# Fitting a helical minibinder to a jacalin-type lectin

How can a small helical protein grip a surface where aromatic rings and prolines lie among amides, hydroxyls and charges? Covering nonpolar groups is favorable, but a polar group that loses its water usually needs a new partner. The strands and loops of this site, on a jacalin-type lectin domain-containing protein from grasses (Poaceae), pose that problem to a 66-residue minibinder.

Target sequence: MATSLKKHGPHGCNEGSAFDVEPSKPPKTLTNINIWSNDGPDGKINAISFNYIDNNGDEVQKGTYGKEAGTKHSIPIGQGEYLTNISGYICPCISALNFKTSKNKPYGQFGKFPNTGDTSFVIDVDQDSIVALFGRYDDQIRAIGASSGPRLDQ

Starting binder: DEDEEKKEELFKLMQKAAKAAEKGDDEEFEKYIAEYLEYVEKVPDDAEIFELLYYSLIKYAERLRQ

Predicted structure:
């Protein structure tokens, strides 16, 4: 039985091209995220990719969106673990990202060191699970959003 | 509010430490790092976030030395 997904965001700017999952491959379980970033005072989020298991049990690889430059960071989402929080900063496009799982494992901060006056954002899905990402990109990530659903046993 | 002012001070200290590292000024870097860590104790509800930023700052400084 298909579950409804809830969209959060996107946060960032309207530059670049949109990305999202294909309607024919609805996400069920997120399995990993990769982030490429320059980390520091002038940092940025260069690229993102992610994998999920769809409702048919098939692995779907999305991305890489952006330029694979800087440091690569990997966020594995294991069995019984769920991505629950994405946060970061906007200046005026996405400039920094953090991730947190249901096991309270934080990942980040990636990208630009924040300054006073930078706008923050939070996507928190409470007791649900983030199962896919969407947003905008060109040679860097411009906006990020998340699609969430119920936690399904893995 | 009071918590927002404290967060703004931590951001300022982080930026000052990063700039000191860029200049290769070890004495200034150590000063701002010490102030940053001391000030994090004043924001216990957000300590995890600022500890992550601290580790990012240390990694940044290490990369500049290479």
């Amino acid at each position: 039985m298909a579950t409804s997904l809830k969209k959060h965001g996107p946060h960032g700017c309207n530059e670049g091209s949109a990305f999202d999952v294909e309607p024919s491959k609805p996400p069920k379980t997120l399995t990993n995220i990769n982030i490429w970033s320059n980390d520091g005072p002038d940092g940025k989020i260069n690229a993102i990719s992610f994998n999920y298991i769809d409702n048919n049990g098939d692995e779907v690889q999305k991305g890489t969106y952006g330029k694979e430059a800087g440091t690569k960071h990997s966020i594995p989402i294991g069995q019984g673990e769920y991505l629950t929080n994405i946060s970061g900063y906007i200046c005026p496009c996405i400039s920094a990202l953090n991730f947190k799982t249901s096991k309270n494992k934080p990942y980040g901060q990636f990208g630009k060191f924040p300054n006073t006056g930078d706008t923050s954002f939070v996507i928190d899905v409470d007791q649900d699970s983030i199962v896919a990402l969407f947003g905008r990109y060109d040679d860097q990530i411009r906006a990020i959003g998340a699609s969430s659903g119920p936690r399904l046993d893995q | 509010d009071e918590d927002e002012e404290k967060k703004e001070e931590l951001f300022k200290l982080m930026q000052k430490a990063a700039k000191a590292a860029e200049k290769g000024d070890d004495e200034e870097f150590e000063k701002y790092i010490a102030e940053y860590l001391e000030y994090v104790e004043k924001v216990p509800d957000d300590a995890e976030i600022f500890e992550l930023l601290y580790y990012s700052l240390i990694k940044y400084a290490e990369r500049l030395r290479q």

Every gain, loss and neutral result below is a computational estimate, and the structures are likewise modelled rather than measured. Substitutions are always in the binder, and each mutant is compared with its parent, the best design so far.

## 1. F11A and S56H

Problem: What follows from shrinking a helix 1 residue, F11A, while enlarging one in helix 3, S56H?

Solution: Predicted binding is greatly reduced, and the parent stays. F11 lay against target Y89 and P114, while S56 hydrogen-bonded to the backbone of target Q109. The mutant cannot be placed reliably, so lost packing and crowding by histidine are only possible causes.

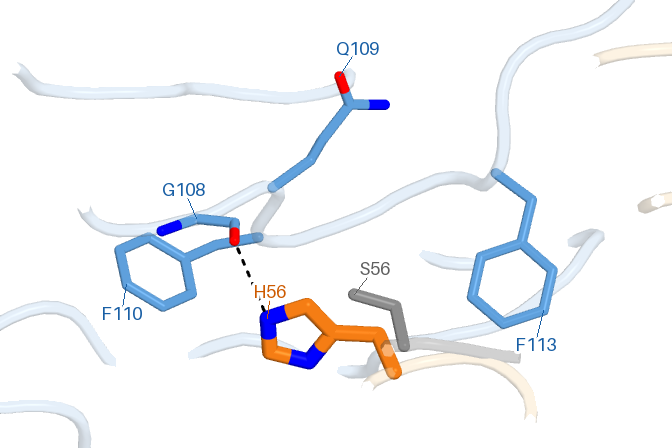
S56H near target Q109 and F113, with the old side chain gray, the new one orange and target residues blue. These views use one predicted model apiece and draw its polar contacts as dashes; the text counts only contacts that most of the models share.

## 2. K6L and I49M

Problem: How does the binder respond to K6L in helix 1 and I49M in helix 3?

Solution: Computed binding goes up, making this the parent. Position 6 has no lasting target contact either way. I49 had none, whereas M49 grazes target Y89, and binder F11 adds a contact with target N115. Methionine's reach may help, but these small changes explain little.

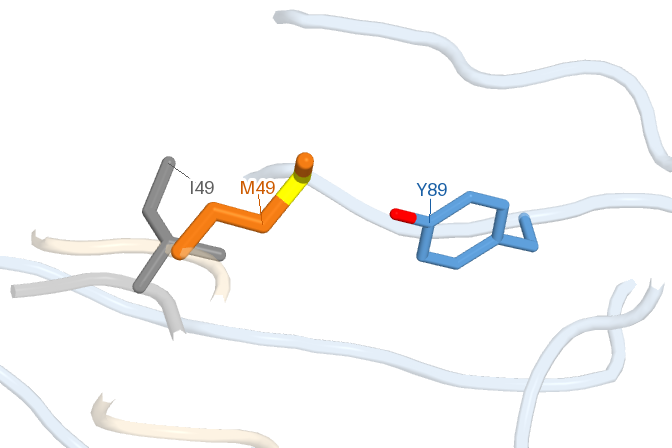
I49M beside target Y89.

## 3. E8K and L52M

Problem: What do a charge reversal in helix 1, E8K, and a more flexible chain in helix 3, L52M, do?

Solution: Predicted binding is essentially unchanged, and neither is kept. Position 8 touches target T116 with either charge. M52 retains leucine's contacts with target P106 and G108 and adds N98 and Y107, so touching more residues need not bring a gain.

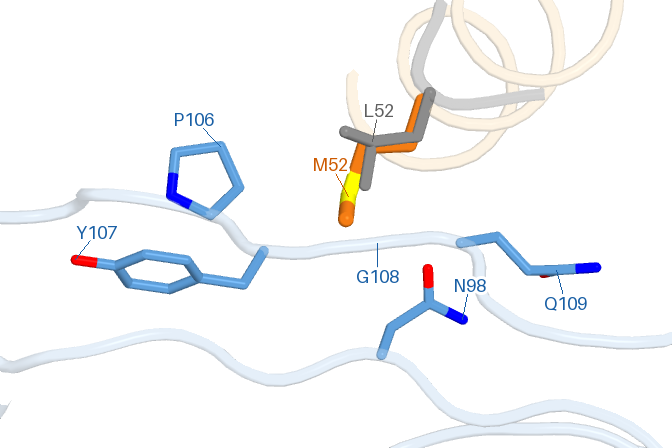
L52M among target N98, P106, Y107 and G108.

## 4. F11L and N52 from L52N

Problem: What if F11L removes a ring and L52N introduces an amide?

Solution: The mutant is predicted to bind more tightly and becomes the parent. L11 holds target P114 and T116 but gives up Y89 and N115. N52 leaves target P106, hydrogen-bonds to N98 and makes a backbone-to-backbone hydrogen bond with Q109. Binder M49 also settles against target S87 and G88. A closer fit to the strands is plausible, though neither substitution can be credited alone.

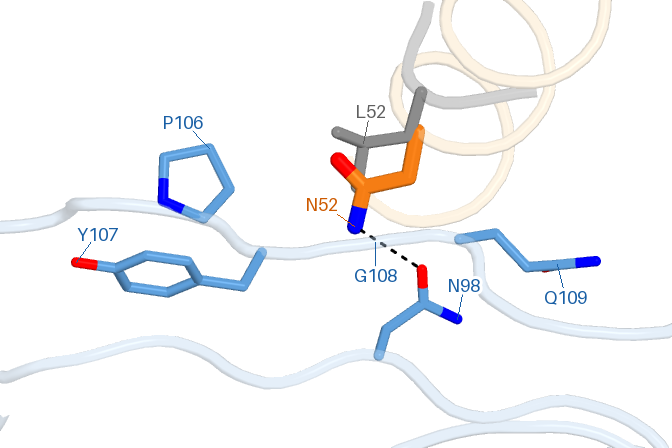
L52N with target N98, G108 and Q109.

## 5. A18I and E48L

Problem: How do two more hydrophobic residues fare, A18I in helix 1 and E48L in helix 3?

Solution: Computed binding holds about level, so the parent remains. I18 adds target P41 to alanine's contact with F113. L48 forfeits the salt bridge to target K100 but rests against K100 and P106. New packing may offset the lost charge pair.

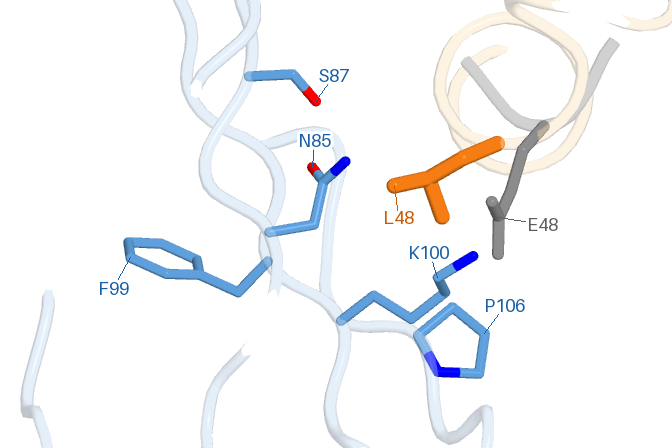
E48L near target K100 and P106.

## 6. L11V and A18G

Problem: What comes of trimming helix 1 with L11V and A18G?

Solution: Computed binding goes down sharply, and both are discarded. V11 still meets target P114 and T116 and adds N115, while G18 only skims target F113, where alanine rested. Binder M14 and M49 lose contacts too. Valine and glycine favor helices less than the residues they replace, which may unsettle the binding face.

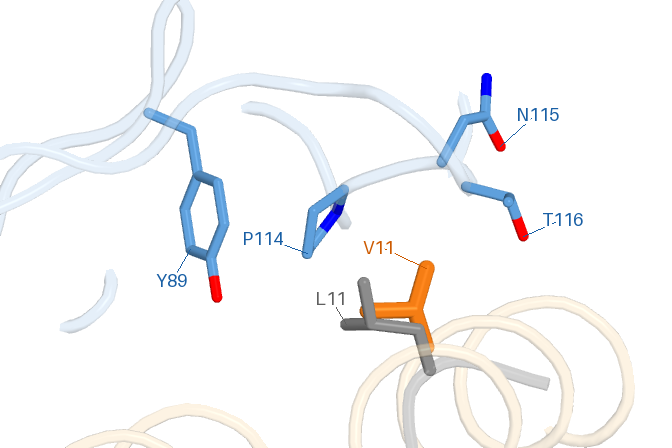
L11V beside target P114, N115 and T116.

## 7. M49L and N52H

Problem: What happens when helix 3 takes M49L and N52H?

Solution: This mutant is predicted to bind much more weakly, so the parent stands. M49 lay across target S87, G88 and Y89, a patch that L49 hardly reaches. H52 still hydrogen-bonds to target N98 but loses G108 and Q109. A branched chain and a rigid ring may fit these strands poorly.

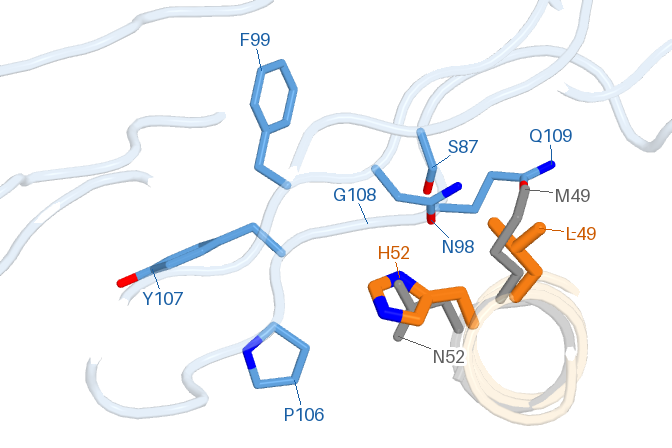
N52H and M49L with target S87, N98 and Q109.

## 8. M49Y and L53Y

Problem: How does the site receive two tyrosines in helix 3, M49Y and L53Y?

Solution: Predicted binding is strongly reduced, and neither is retained. Y49 hydrogen-bonds to target Y89 but abandons S87 and G88. Y53 keeps target F113 and P114 and adds Q109, while binder M14 loses its hold on the first two. The bulky rings may displace neighboring packing.

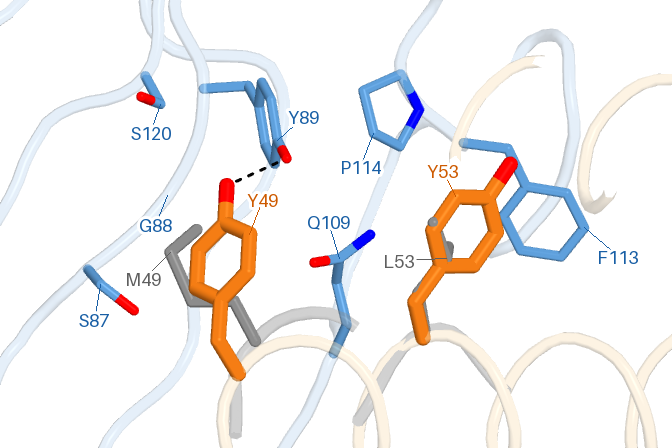
M49Y and L53Y near target Y89, Q109, F113 and P114.

## 9. D46E and S56A

Problem: What results from lengthening a loop acid, D46E, and removing a hydroxyl, S56A?

Solution: Predicted binding is improved, and both are carried forward. D46 had no stable partner, whereas E46 hydrogen-bonds to target S120, probably thanks to its extra methylene. A56 trades serine's hydrogen bond to the target Q109 backbone for contact with F113.

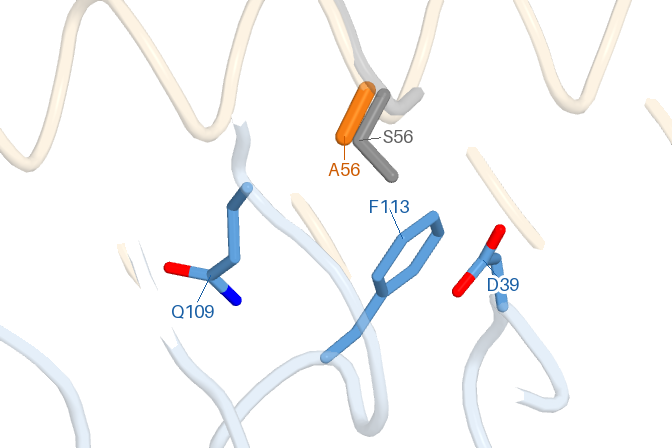
S56A with target D39, Q109 and F113.

## 10. E5R and A56S

Problem: Does it matter if A56S restores the serine, alongside E5R in helix 1?

Solution: Computed binding scarcely moves, and the parent is kept. Position 5 stays clear of the target. S56 regains the backbone bond to target Q109 and releases F113. The trade looks even, hinting that D46E drove the previous gain.

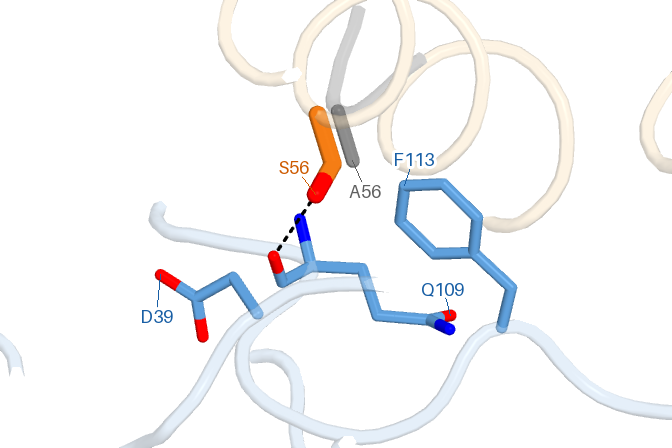
A56S near target Q109 and F113.

## 11. M49H and L53Q

Problem: What is the effect of two polar replacements, M49H and L53Q?

Solution: The pair is predicted to diminish binding greatly and is dropped. H49 only brushes the target strands that methionine covered. Q53 hydrogen-bonds to target Q109 but loses leucine's contacts with F113 and P114. The new bond apparently cannot repay the lost nonpolar packing.

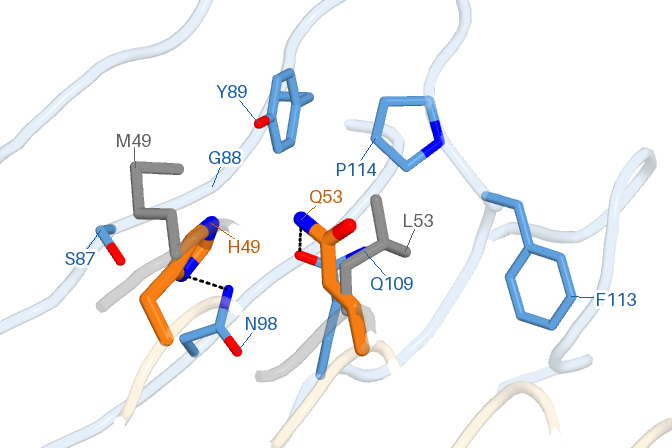
M49H and L53Q among target S87, Y89, Q109 and F113.

## 12. L11P and A18D

Problem: How does helix 1 handle L11P with A18D?

Solution: Computed binding falls steeply, leaving the parent in place. L11 touched target P114 and T116, and A18 touched target F113, but the mutant has no trustworthy bound model. Proline may break the helix, and aspartate may bring charge against a nonpolar ring.

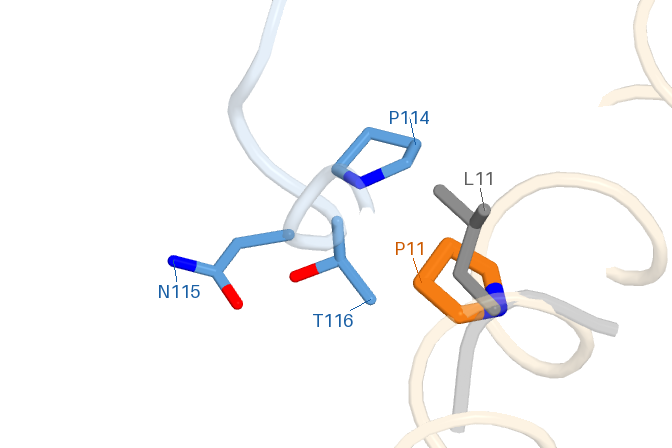
L11P, overlaid on the parent's pose, near target P114, N115 and T116.

## 13. L10A and L37R

Problem: What if two leucines go, through L10A in helix 1 and L37R in helix 2?

Solution: Together they are predicted to boost binding, giving a new parent. Neither position steadily touches the target, before or after. Binder L57 gains target F113 as A18 loosens from it, and L11 loses target P114. These contacts do not explain the gain.

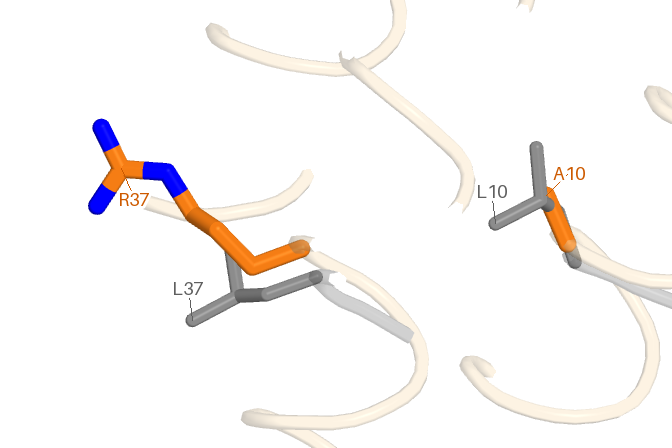
L10A and L37R, with no target residue near enough to draw.

## 14. A18V and N52M

Problem: Where do the nonpolar substitutions A18V and N52M lead?

Solution: Predicted binding is about the same, and the parent continues. V18 sits more fully than alanine on target P41 and F113. M52 loses the hydrogen bond to target N98 but lies against N98, P106 and G108. Packing may be compensating for polar bonding.

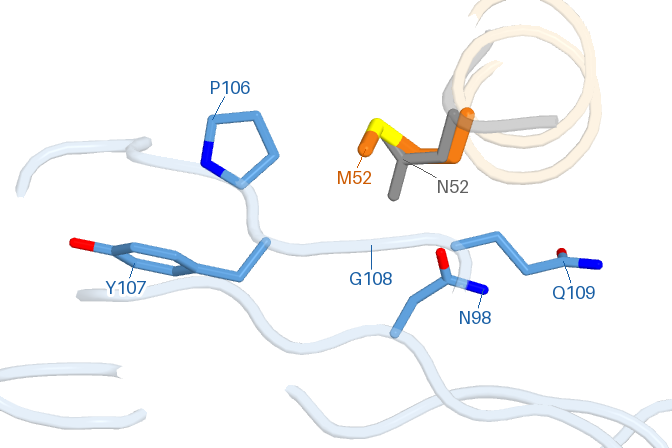
N52M beside target N98, P106 and G108.

## 15. F50K and N52L

Problem: What do F50K and N52L do in helix 3?

Solution: Far weaker binding is predicted, so both are rejected. No dependable complex emerges. F50 only grazed target Y89, while N52 bonded to target N98. Because earlier parents carried L52, suspicion falls on F50K, which may remove support for the binder's own fold.

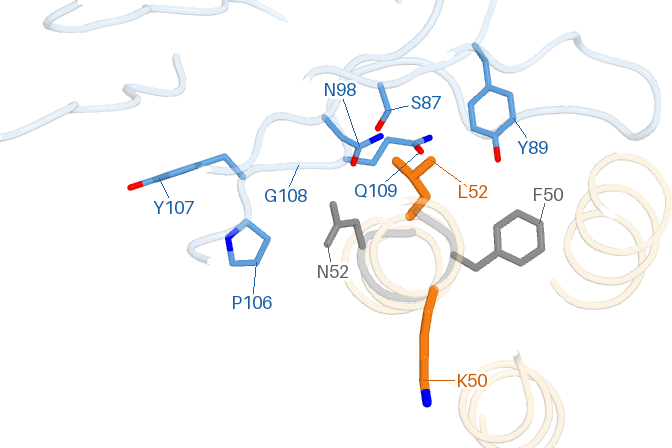
N52L and F50K, superimposed on the parent's pose, near target Y89 and N98.

## 16. E8K and E27A

Problem: Does shedding negative charge, through E8K and helix 2's E27A, make a difference?

Solution: Computed binding is effectively unchanged, and so is the parent. Either residue at position 8 just brushes target T116, and position 27 has no consistent target partner.

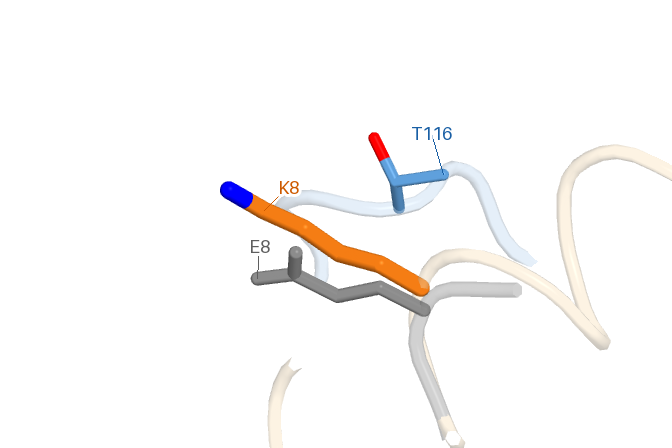
E8K beside target T116.

## 17. E8K and Y60K

Problem: What if E8K comes with Y60K in helix 3?

Solution: Predicted binding is severely reduced, and the mutant is set aside. Y60 covered target G40, P41 and F113, and the mutant's placement is uncertain. As E8K is tolerated in other pairings, replacing the ring with a charged chain is the likelier cause.

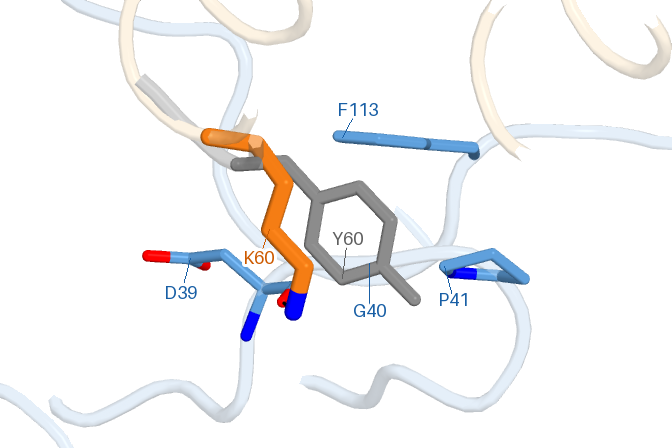
Y60K with target D39, G40, P41 and F113.

## 18. E48Y and L57F

Problem: How do the aromatic substitutions E48Y and L57F play out in helix 3?

Solution: Computed binding goes far down, and the parent holds. Y48 exchanges the salt bridge to target K100 for hydrogen bonds to N85 and S87, while binder E46 loses target S120. F57 meets target F113, as leucine did. The E48L mutant tolerated losing that bridge, so added bulk or the lost S120 bond seems more relevant.

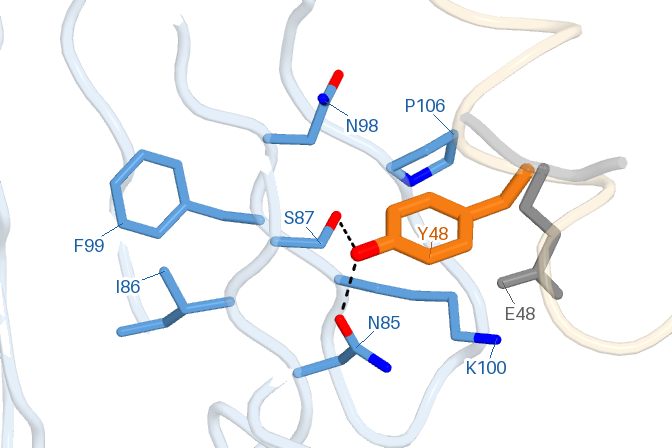
E48Y among target N85, S87, N98 and K100.

## 19. E8K and E62D

Problem: What happens when E8K joins a shorter acid in helix 3, E62D?

Solution: No appreciable change in binding is predicted, and neither is adopted. Position 8 remains at the fringe of target T116, and neither acid at position 62 engages the target steadily.

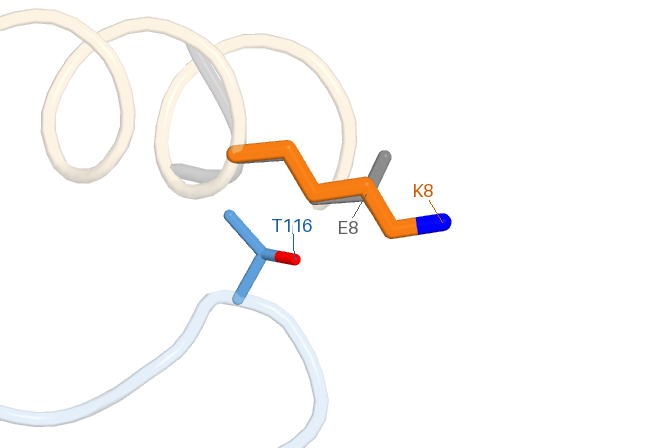
E8K near target T116.

## What this target wants

The best design is mutant 13, predicted to bind far more tightly than the start. It carries K6L, L10A, F11L, L37R, D46E, I49M, L52N and S56A.

Final binder: DEDEELKEEALKLMQKAAKAAEKGDDEEFEKYIAEYREYVEKVPDEAEMFENLYYALIKYAERLRQ

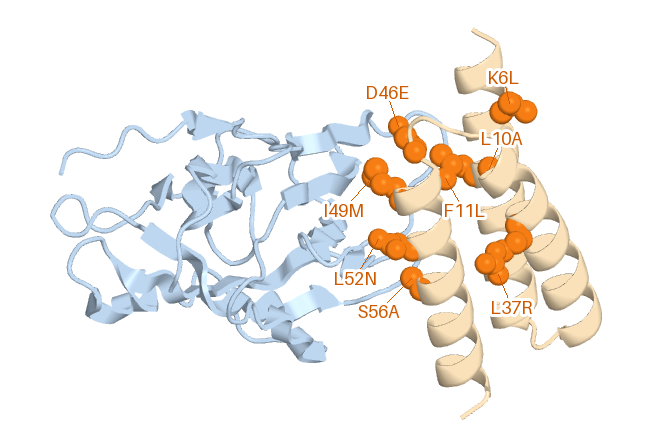
The final complex, with the target pale blue, the binder pale orange and side chains that differ from the start as orange spheres.

The predictions favor nonpolar cover for the target's loops. In the confidently modelled interface, binder M14, L53, A56, L57 and Y60 surround target F113, and the Y60 ring also covers target G40 and P41. Binder L11 rests on target T116. Along the strands, flexible methionine is favored at binder position 49, over target S87, G88 and Y89.

Polar links complete the site: binder Q15 to target N115, E46 to target S120, E48 to target K100, N52 to target N98, and R63 to the target D39 backbone. Some appear exchangeable for packing, since mutants with L48 or M52 hold level when position 18 also grows. Position 56 accepts a small residue, alanine or serine.

Because substitutions came in pairs, the warnings are inferences. The predictions disfavor helix-weakening residues at binder positions 11 and 18, added rings at 48, 49, 53 and 56, polar replacements at 49 and 53, and lysine in place of F50 or Y60. A new hydrogen bond is no guarantee of tighter predicted binding when existing packing is lost.